Side-chain edits in a nanobody designed against a DUF2314 domain

The site on this DUF2314 domain-containing protein, from Pseudomonadota, mixes aromatic and aliphatic side chains with charged residues and exposed backbone. A binder must cover the nonpolar surface without stranding polar groups that would otherwise bond to water. Nothing here has been assayed: all structures and effects on binding are model predictions.

Target sequence: MMKFALMLLPLFSGLSYAAEKIADKHQMVNVQDKNMAMAMEKARSTLDSFLAMSRNPPAGATGFKLKVMMSDDNGVEHFWMSPFKEVNSGFAGILANEPKVVKSVEWGKFYVFKREQISDWGYERDGKQMGSFTVCALFKSMPKDEVARYKKDYGFTCES

Starting nanobody sequence: EVQLVESGGGVVQPGGSLRLSCAASGSISSSDAMAWYRQAPGKQRELVALIASRGKTSSADSVKGRFTISRVNAKDTVYLQMNSLRPEDTALYYCYMIRPGRLFPLSYWGQGTLVTVSS

Co-folded model of the target and the binder:
């Protein structure tokens, strides 16, 4: 599980614009962590329904993917796996985004992972992005014009 | 944006061979994963073969030993060599690309090329 290090020690000396900005940034990170945790819980609580759907896709549903937490000595990072398949020991999938923190993995390679590592799921249907709750959580901390472009270009509604 | 255009489909006798090509309008890189899917009438679209970043390949059990995926990144092209074709291989064949994205992977589909294996 990716956890943001929460620095709750306030800076007291000579309150200034810079100290106020640091406190505002810490509060925004805490809100992002809460939103992300809620998105991951939504994904985990609905995962069985998603997996059943991925085995018998409805018409027009494609691009089934899982988001997977991985870690090494450099930290924790979540990766999309697409395509994926269920295997006896859990899951296998192709790592589908560039590593930025965890350096022990490479995009485009096969990895085996367990259900407990899954933090999100998604698919596309009729031009709309379904699931991807963690992406919708990230939108809440992004500039509104950038979010509008993602919604327009990739069909995110982030409803429900 | 990347567009994928398949070619090389056609009518072939059982036991014959075909080579499908998929040309990308933008560059493909060693970081992109590429695949072929197929959809027979009245059936679900299914993965046929996959070539991962850095060249590792995988294929469906139904085509193992008969179909080979390959790519030539300098030509922005992915191939599917299909040998020992059977009537059940009749389908619309789609090229598929997965590209790393900032927030989620970017998926691209071709329009498909028809393969008919007629007895």
């Amino acid at each position: 599980m990716m956890k943001f290090a929460l620095m709750l020690l306030p800076l007291f000396s000579g309150l200034s614009y810079a100290a106020e900005k640091i406190a505002d940034k810490h509060q925004m990170v805490n809100v992002q962590d809460k939103n992300m945790a809620m998105a991951m819980e939504k994904a985990r609580s609905t995962l069985d329904s998603f997996l059943a759907m991925s085995r018998n896709p409805p018409a027009g549903a494609t691009g089934f993917k899982l988001k997977v937490m991985m870690s090494d000595d450099n930290g924790v990072e979540h990766f999309w796996m697409s395509p994926f398949k269920e295997v006896n020991s859990g899951f296998a999938g192709i790592l589908a985004n560039e590593p930025k923190v965890v350096k022990s993995v490479e995009w485009g390679k096969f990895y085996v992972f367990k259900r407990e590592q899954i933090s999100d799921w998604g698919y596309e249907r009729d031009g709309k992005q379904m699931g991807s709750f963690t992406v919708c959580a990230l939108f809440k901390s992004m500039p509104k014009d950038e979010v509008a472009r993602y919604k327009k270009d990739y069909g995110f509604t982030c409803e429900s | 944006e990347v567009q994928l255009v398949e070619s090389g489909g056609g009518v072939v006798q059982p036991g014959g061979s075909l080579r499908l090509s998929c040309a990308a309008s933008g560059s493909i890189s060693s970081s992109d994963a590429m695949a072929w899917y197929r959809q027979a009438p009245g059936k679900q679209r299914e993965l046929v073969a996959l070539i991962a970043s850095r060249g590792k390949t995988s294929s469906a059990d139904s085509v193992k030993g008969r179909f080979t995926i390959s790519r030539v990144n300098a030509k922005d092209t992915v191939y599917l060599q299909m040998n020992s074709l059977r009537p059940e291989d009749t389908a619309l064949y789609y090229c598929y690309m997965i590209r790393p994205g900032r927030l989620f992977p970017l998926s691209y589909w071709g329009q498909g090329t028809l393969v008919t294996v007629s007895s």

Numbering runs sequentially along each chain and follows no antibody scheme. At the outset, the nanobody's CDR1 and CDR2 lie around target W107 and F110, while CDR3 reaches target W80 and the neighbouring helices. Every edit is to the nanobody, and each mutant is built on and compared with the current lead, initially the starting sequence.

The first mutant is R54H+S58T, in CDR2, where R54 forms a salt bridge with target E106 and S58 rests against target F110. The pair is predicted to be neutral and is not kept. H54 lies against target K109, and T58 has no steady partner. A mostly uncharged histidine cannot replace the salt bridge, which suggests that this bridge is dispensable or that its loss is offset.

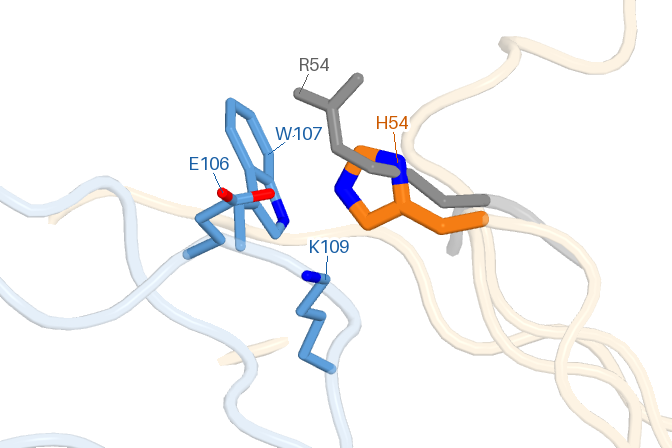
R54H near target E106, W107 and K109, with the old side chain gray, the new one orange and target residues blue. Here and below, any dashes link polar atoms that lie close in one sampled model; the description keeps to bonds found in a majority of the models.

S53D+S58G+R102T alters S53, which hydrogen-bonds to the backbone of target W107, S58 beside target F110, and CDR3 residue R102, which pairs with target E146. The modelled interaction gets weaker, and the mutant cannot be placed reliably. Adding an acid and removing a base may be unfavorable near target E106 and E146, although no single edit can be blamed.

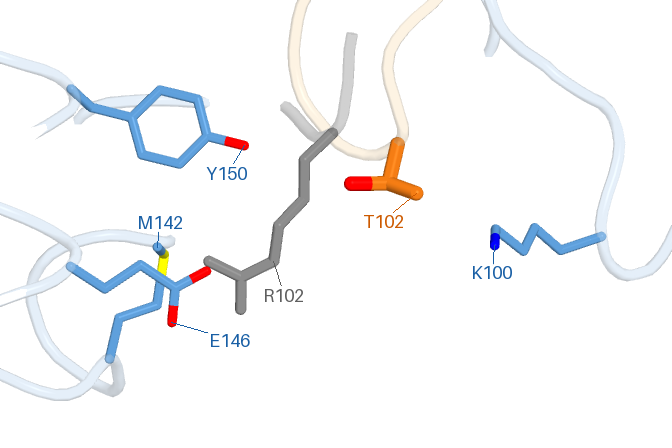
R102T with target K100, M142, E146 and Y150.

P100D+R102V+F104G lies wholly in CDR3. P100 touches target W107, R102 bridges to target E146, and F104 nestles among target W80, V135, Y150, Y154 and F156. This mutant ranks worse, with no dependable binding geometry. Removing the phenyl ring probably leaves an aromatic pocket empty, but the accompanying edits keep this from being a clean test.

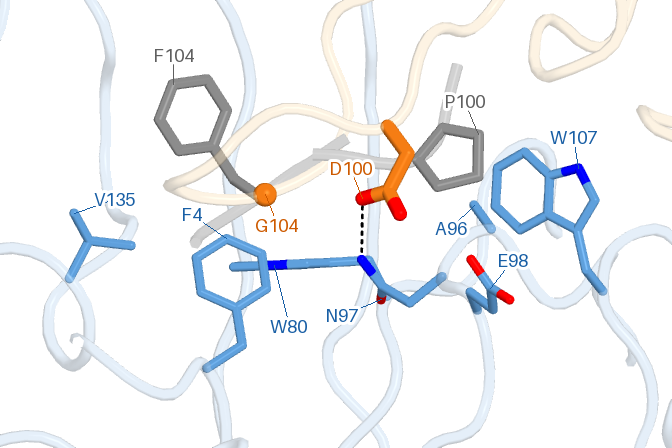
F104G and P100D with target W80, N97, E98, W107 and V135.

L103V shortens a CDR3 leucine whose side chain meets target V135, F139, M142 and Y150 and whose backbone hydrogen-bonds to target W80. The edit is predicted to diminish binding, and the complex becomes uncertain. Valine is shorter and branches closer to the backbone, so it may fill this hydrophobic recess less well.

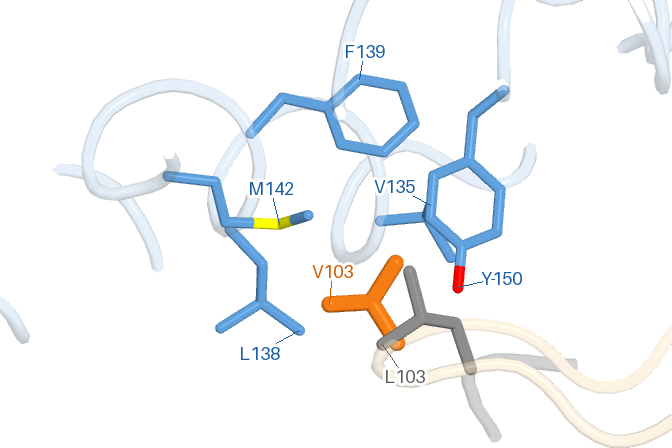
L103V among target V135, L138, F139, M142 and Y150.

Further along CDR3, P105D+L106W replaces a proline lying against target K65, W80 and A96 and a leucine touching target Y154. The result is a poorer predicted binder whose position on the target is unresolved. Aspartate could in principle pair with the lysine, but it gives up proline's rigidity and nonpolar surface, and tryptophan may add too much bulk.

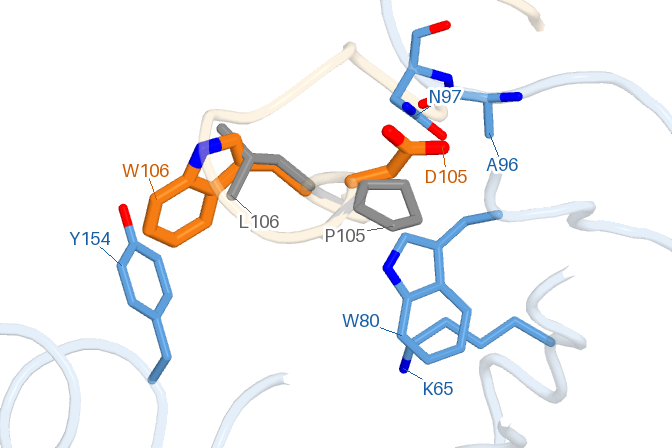
P105D and L106W laid onto the earlier design's pose, with target K65, W80, A96 and Y154.

S53D+S58K+P105I changes the serines that contact target W107 and F110, together with the proline against target W80. The combination is predicted to be deleterious and yields no trustworthy complex. Isoleucine keeps position 105 nonpolar but does not lock the backbone as proline does. The new CDR2 charges could equally be responsible.

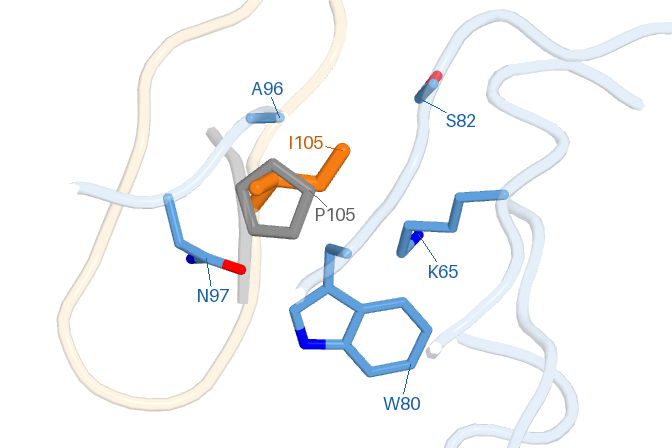
P105I with target K65, W80, S82 and A96.

I98L swaps isomers near the base of CDR3, where I98 touches target S82. It ranks worse, and the model no longer settles on a placement. Size and hydrophobicity are essentially unchanged, so isoleucine's branching may matter for the local fit or for supporting the loop.

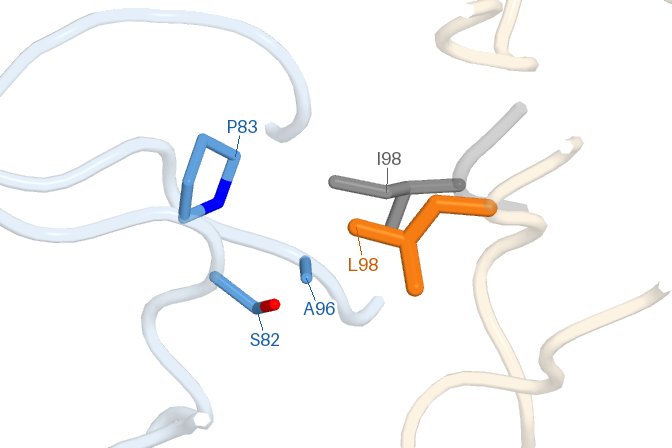
I98L with target S82, P83 and A96.

D32N neutralizes a CDR1 aspartate that has no steady contact with the target. This edit is predicted to boost binding, and the mutant becomes the current lead. N32 rests against target W107, plausibly because an amide is cheaper to shield from water than a carboxylate. Framework residue Q44 gains a hydrogen bond to the backbone of target P57, while S53 loses its bond to target W107 and binder R54 comes near the like charge of target K109.

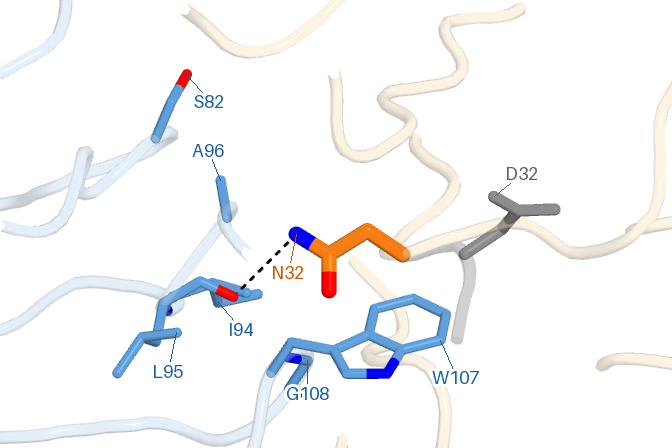
D32N with target I94, A96, W107 and G108.

P105F puts an aromatic ring in place of the proline that meets target K65, W80 and A96. The modelled interaction gets weaker, leaving no reliable pose. Because this edit stands alone, it points directly to a preference for proline. A compact ring that restrains the loop would also account for the results with aspartate and isoleucine.

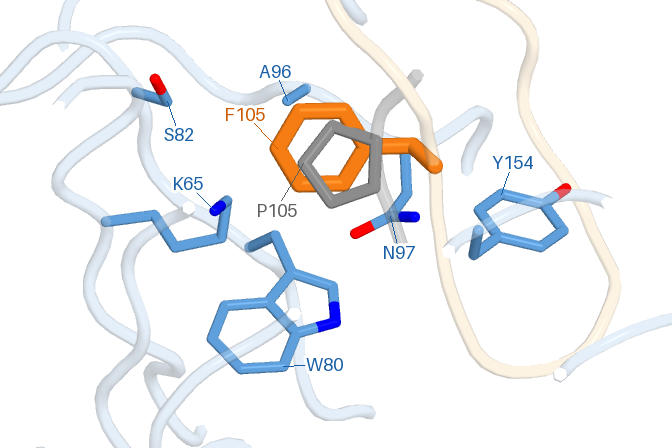
P105F with target K65, W80, A96 and Y154.

L103V+S107Y combines the shortening of L103, in its recess by target F139 and M142, with an edit to CDR3 residue S107, which only grazes target E124. Predicted binding is about unchanged, and the current lead stays. V103 keeps the backbone bond to target W80 but trades target V135 and F139 for L138. Binder Y107 hydrogen-bonds to target E124 and Q129 and leans on target Y154. These gains may offset the valine, although D32N was also absent when L103V was tried alone.

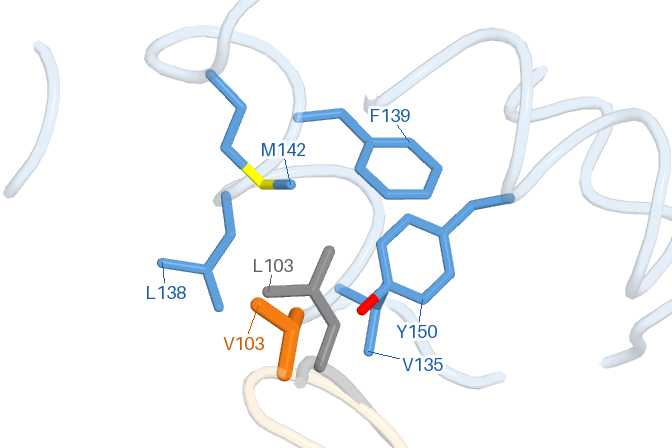
L103V with target V135, L138, F139, M142 and Y150.

In L50I+R54F+L106W, CDR2 residue L50 starts out against target P83, I94 and F110, R54 pairs with target E106, and L106 touches target Y154. The set is predicted to be deleterious, and its contacts cannot be assigned with confidence. Altered branching, lost charge or added bulk could each contribute. Both mutants containing L106W rank worse, but neither isolates it.

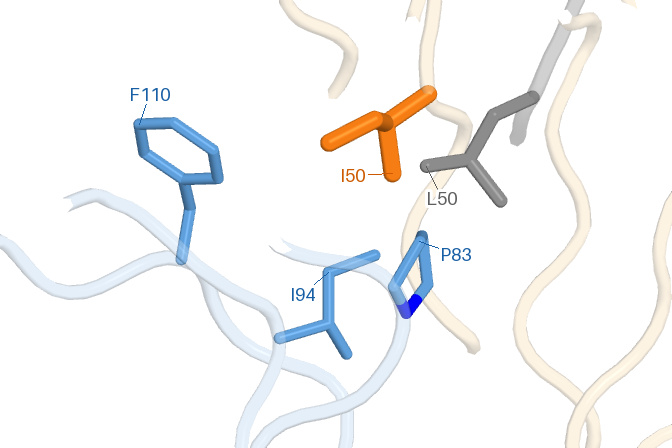
L50I with target P83, I94 and F110.

L103I keeps the volume of the leucine that contacts target V135, F139, M142 and Y150 but moves its branch point. The mutant is a poorer predicted binder. Like valine, I103 retains the backbone bond to target W80 and meets target L138 in place of V135 and F139. Binder F104 also loses target Y150. The shared pattern suggests that the recess favors leucine's shape over side chains that branch next to the backbone.

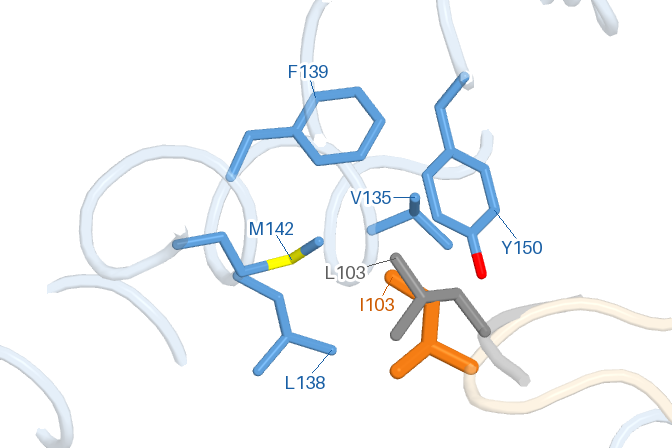
L103I beside target V135, L138, F139, M142 and Y150.

N32D+A52K+R54G restores the aspartate where N32 touches target W107, enlarges A52, which brushes target I94, G108 and F110, and removes the R54 salt bridge to target E106. This mutant ranks far worse and has no credible placement. Undoing D32N probably contributes, while a lysine may crowd the target strand and a glycine may loosen CDR2.

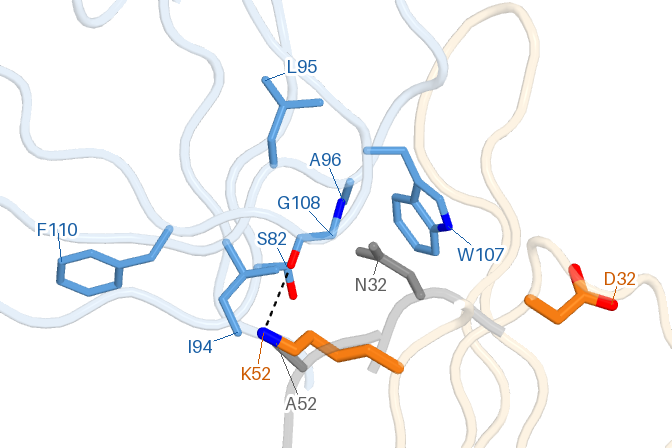
A52K and N32D with target I94, W107, G108 and F110.

A33P+R99K changes two residues in slight contact, A33 of CDR1 with target I94 and R99 of CDR3 with target A96. The modelled interaction gets much stronger, and this mutant takes over as the current lead. P33 fits against target I94, W107 and G108, whereas K99 only skims target W107. S53 regains its bond to the backbone of target W107, although N32 loses contact with that residue. Proline may supply both nonpolar surface and a stiffer CDR1, but its effect is not separated from that of the lysine.

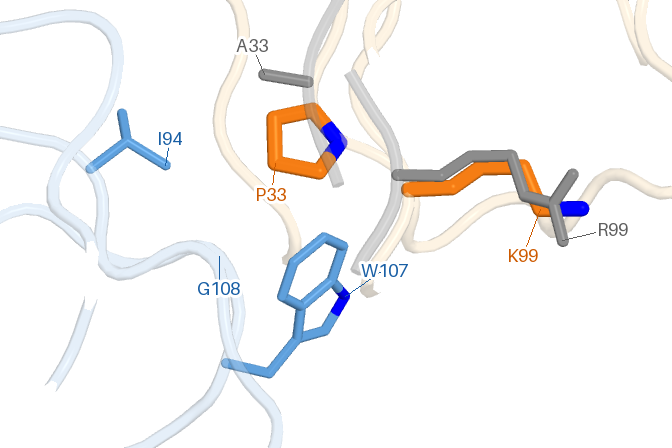
A33P and R99K with target I94, W107 and G108.

P100D+G101V+S107D returns to CDR3, where P100 lies against target E98 and W107, G101 grazes target N97, and binder S107 now has no steady partner. The set is predicted to be beneficial and is carried forward. D100 hydrogen-bonds to target N97 and the backbone of target E98 while still touching target W107. V101 makes a backbone hydrogen bond to target Y150 and rests on target Y154, whereas binder D107 makes only glancing contact. The new bonds offer a likely explanation, though the edits share the credit. The earlier setback with P100D may therefore reflect the accompanying R102V+F104G or the different background.

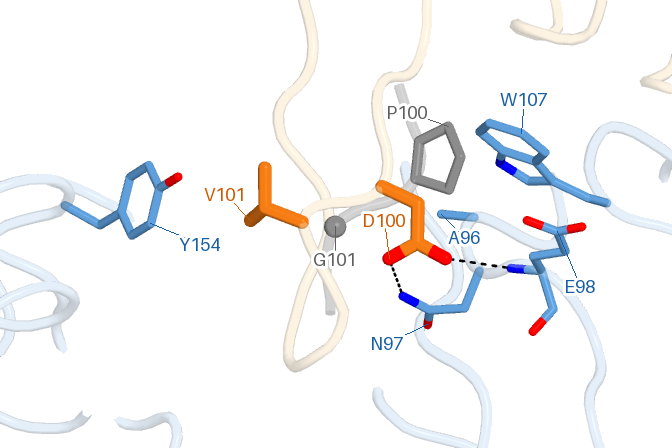
P100D and G101V with target N97, E98, W107 and Y154.

This mutant is the best design overall. It carries D32N+A33P+R99K+P100D+G101V+S107D, ranks far better than the start, and has a confidently predicted interface.

Final nanobody sequence: EVQLVESGGGVVQPGGSLRLSCAASGSISSSNPMAWYRQAPGKQRELVALIASRGKTSSADSVKGRFTISRVNAKDTVYLQMNSLRPEDTALYYCYMIKDVRLFPLDYWGQGTLVTVSS

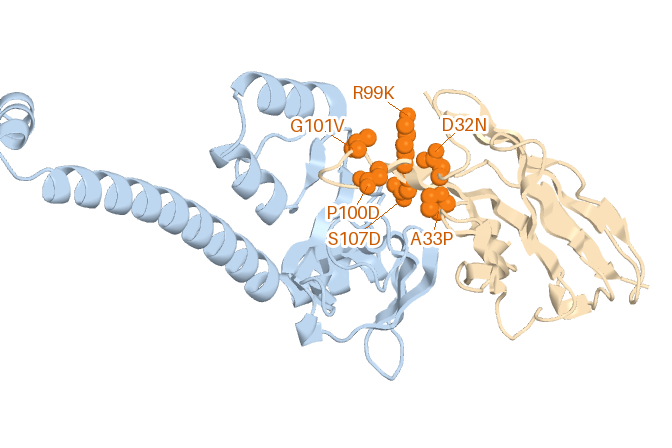
The final complex, with the target pale blue, the binder pale orange and side chains that differ from the start as orange spheres.

The predictions favor a binder that anchors CDR3 with closely fitting nonpolar residues: L103 in the recess by target F139 and M142, the F104 ring among the target's aromatics, P105 against target W80, and I98 near the loop's base. Around target W107 and G108, they favor a neutral residue at binder position 32 and, on evidence from combined edits, proline at 33 beside a small A52 and a hydrogen-bonding S53. Charged residues appear best placed where they have partners, as with D100 at target N97 and R102 at target E146, while the R54 salt bridge seems replaceable. The predictions argue against beta-branched residues at binder position 103, leucine at 98 and replacement of P105, and less firmly against stripping F104 or adding bulk at 52 or 106.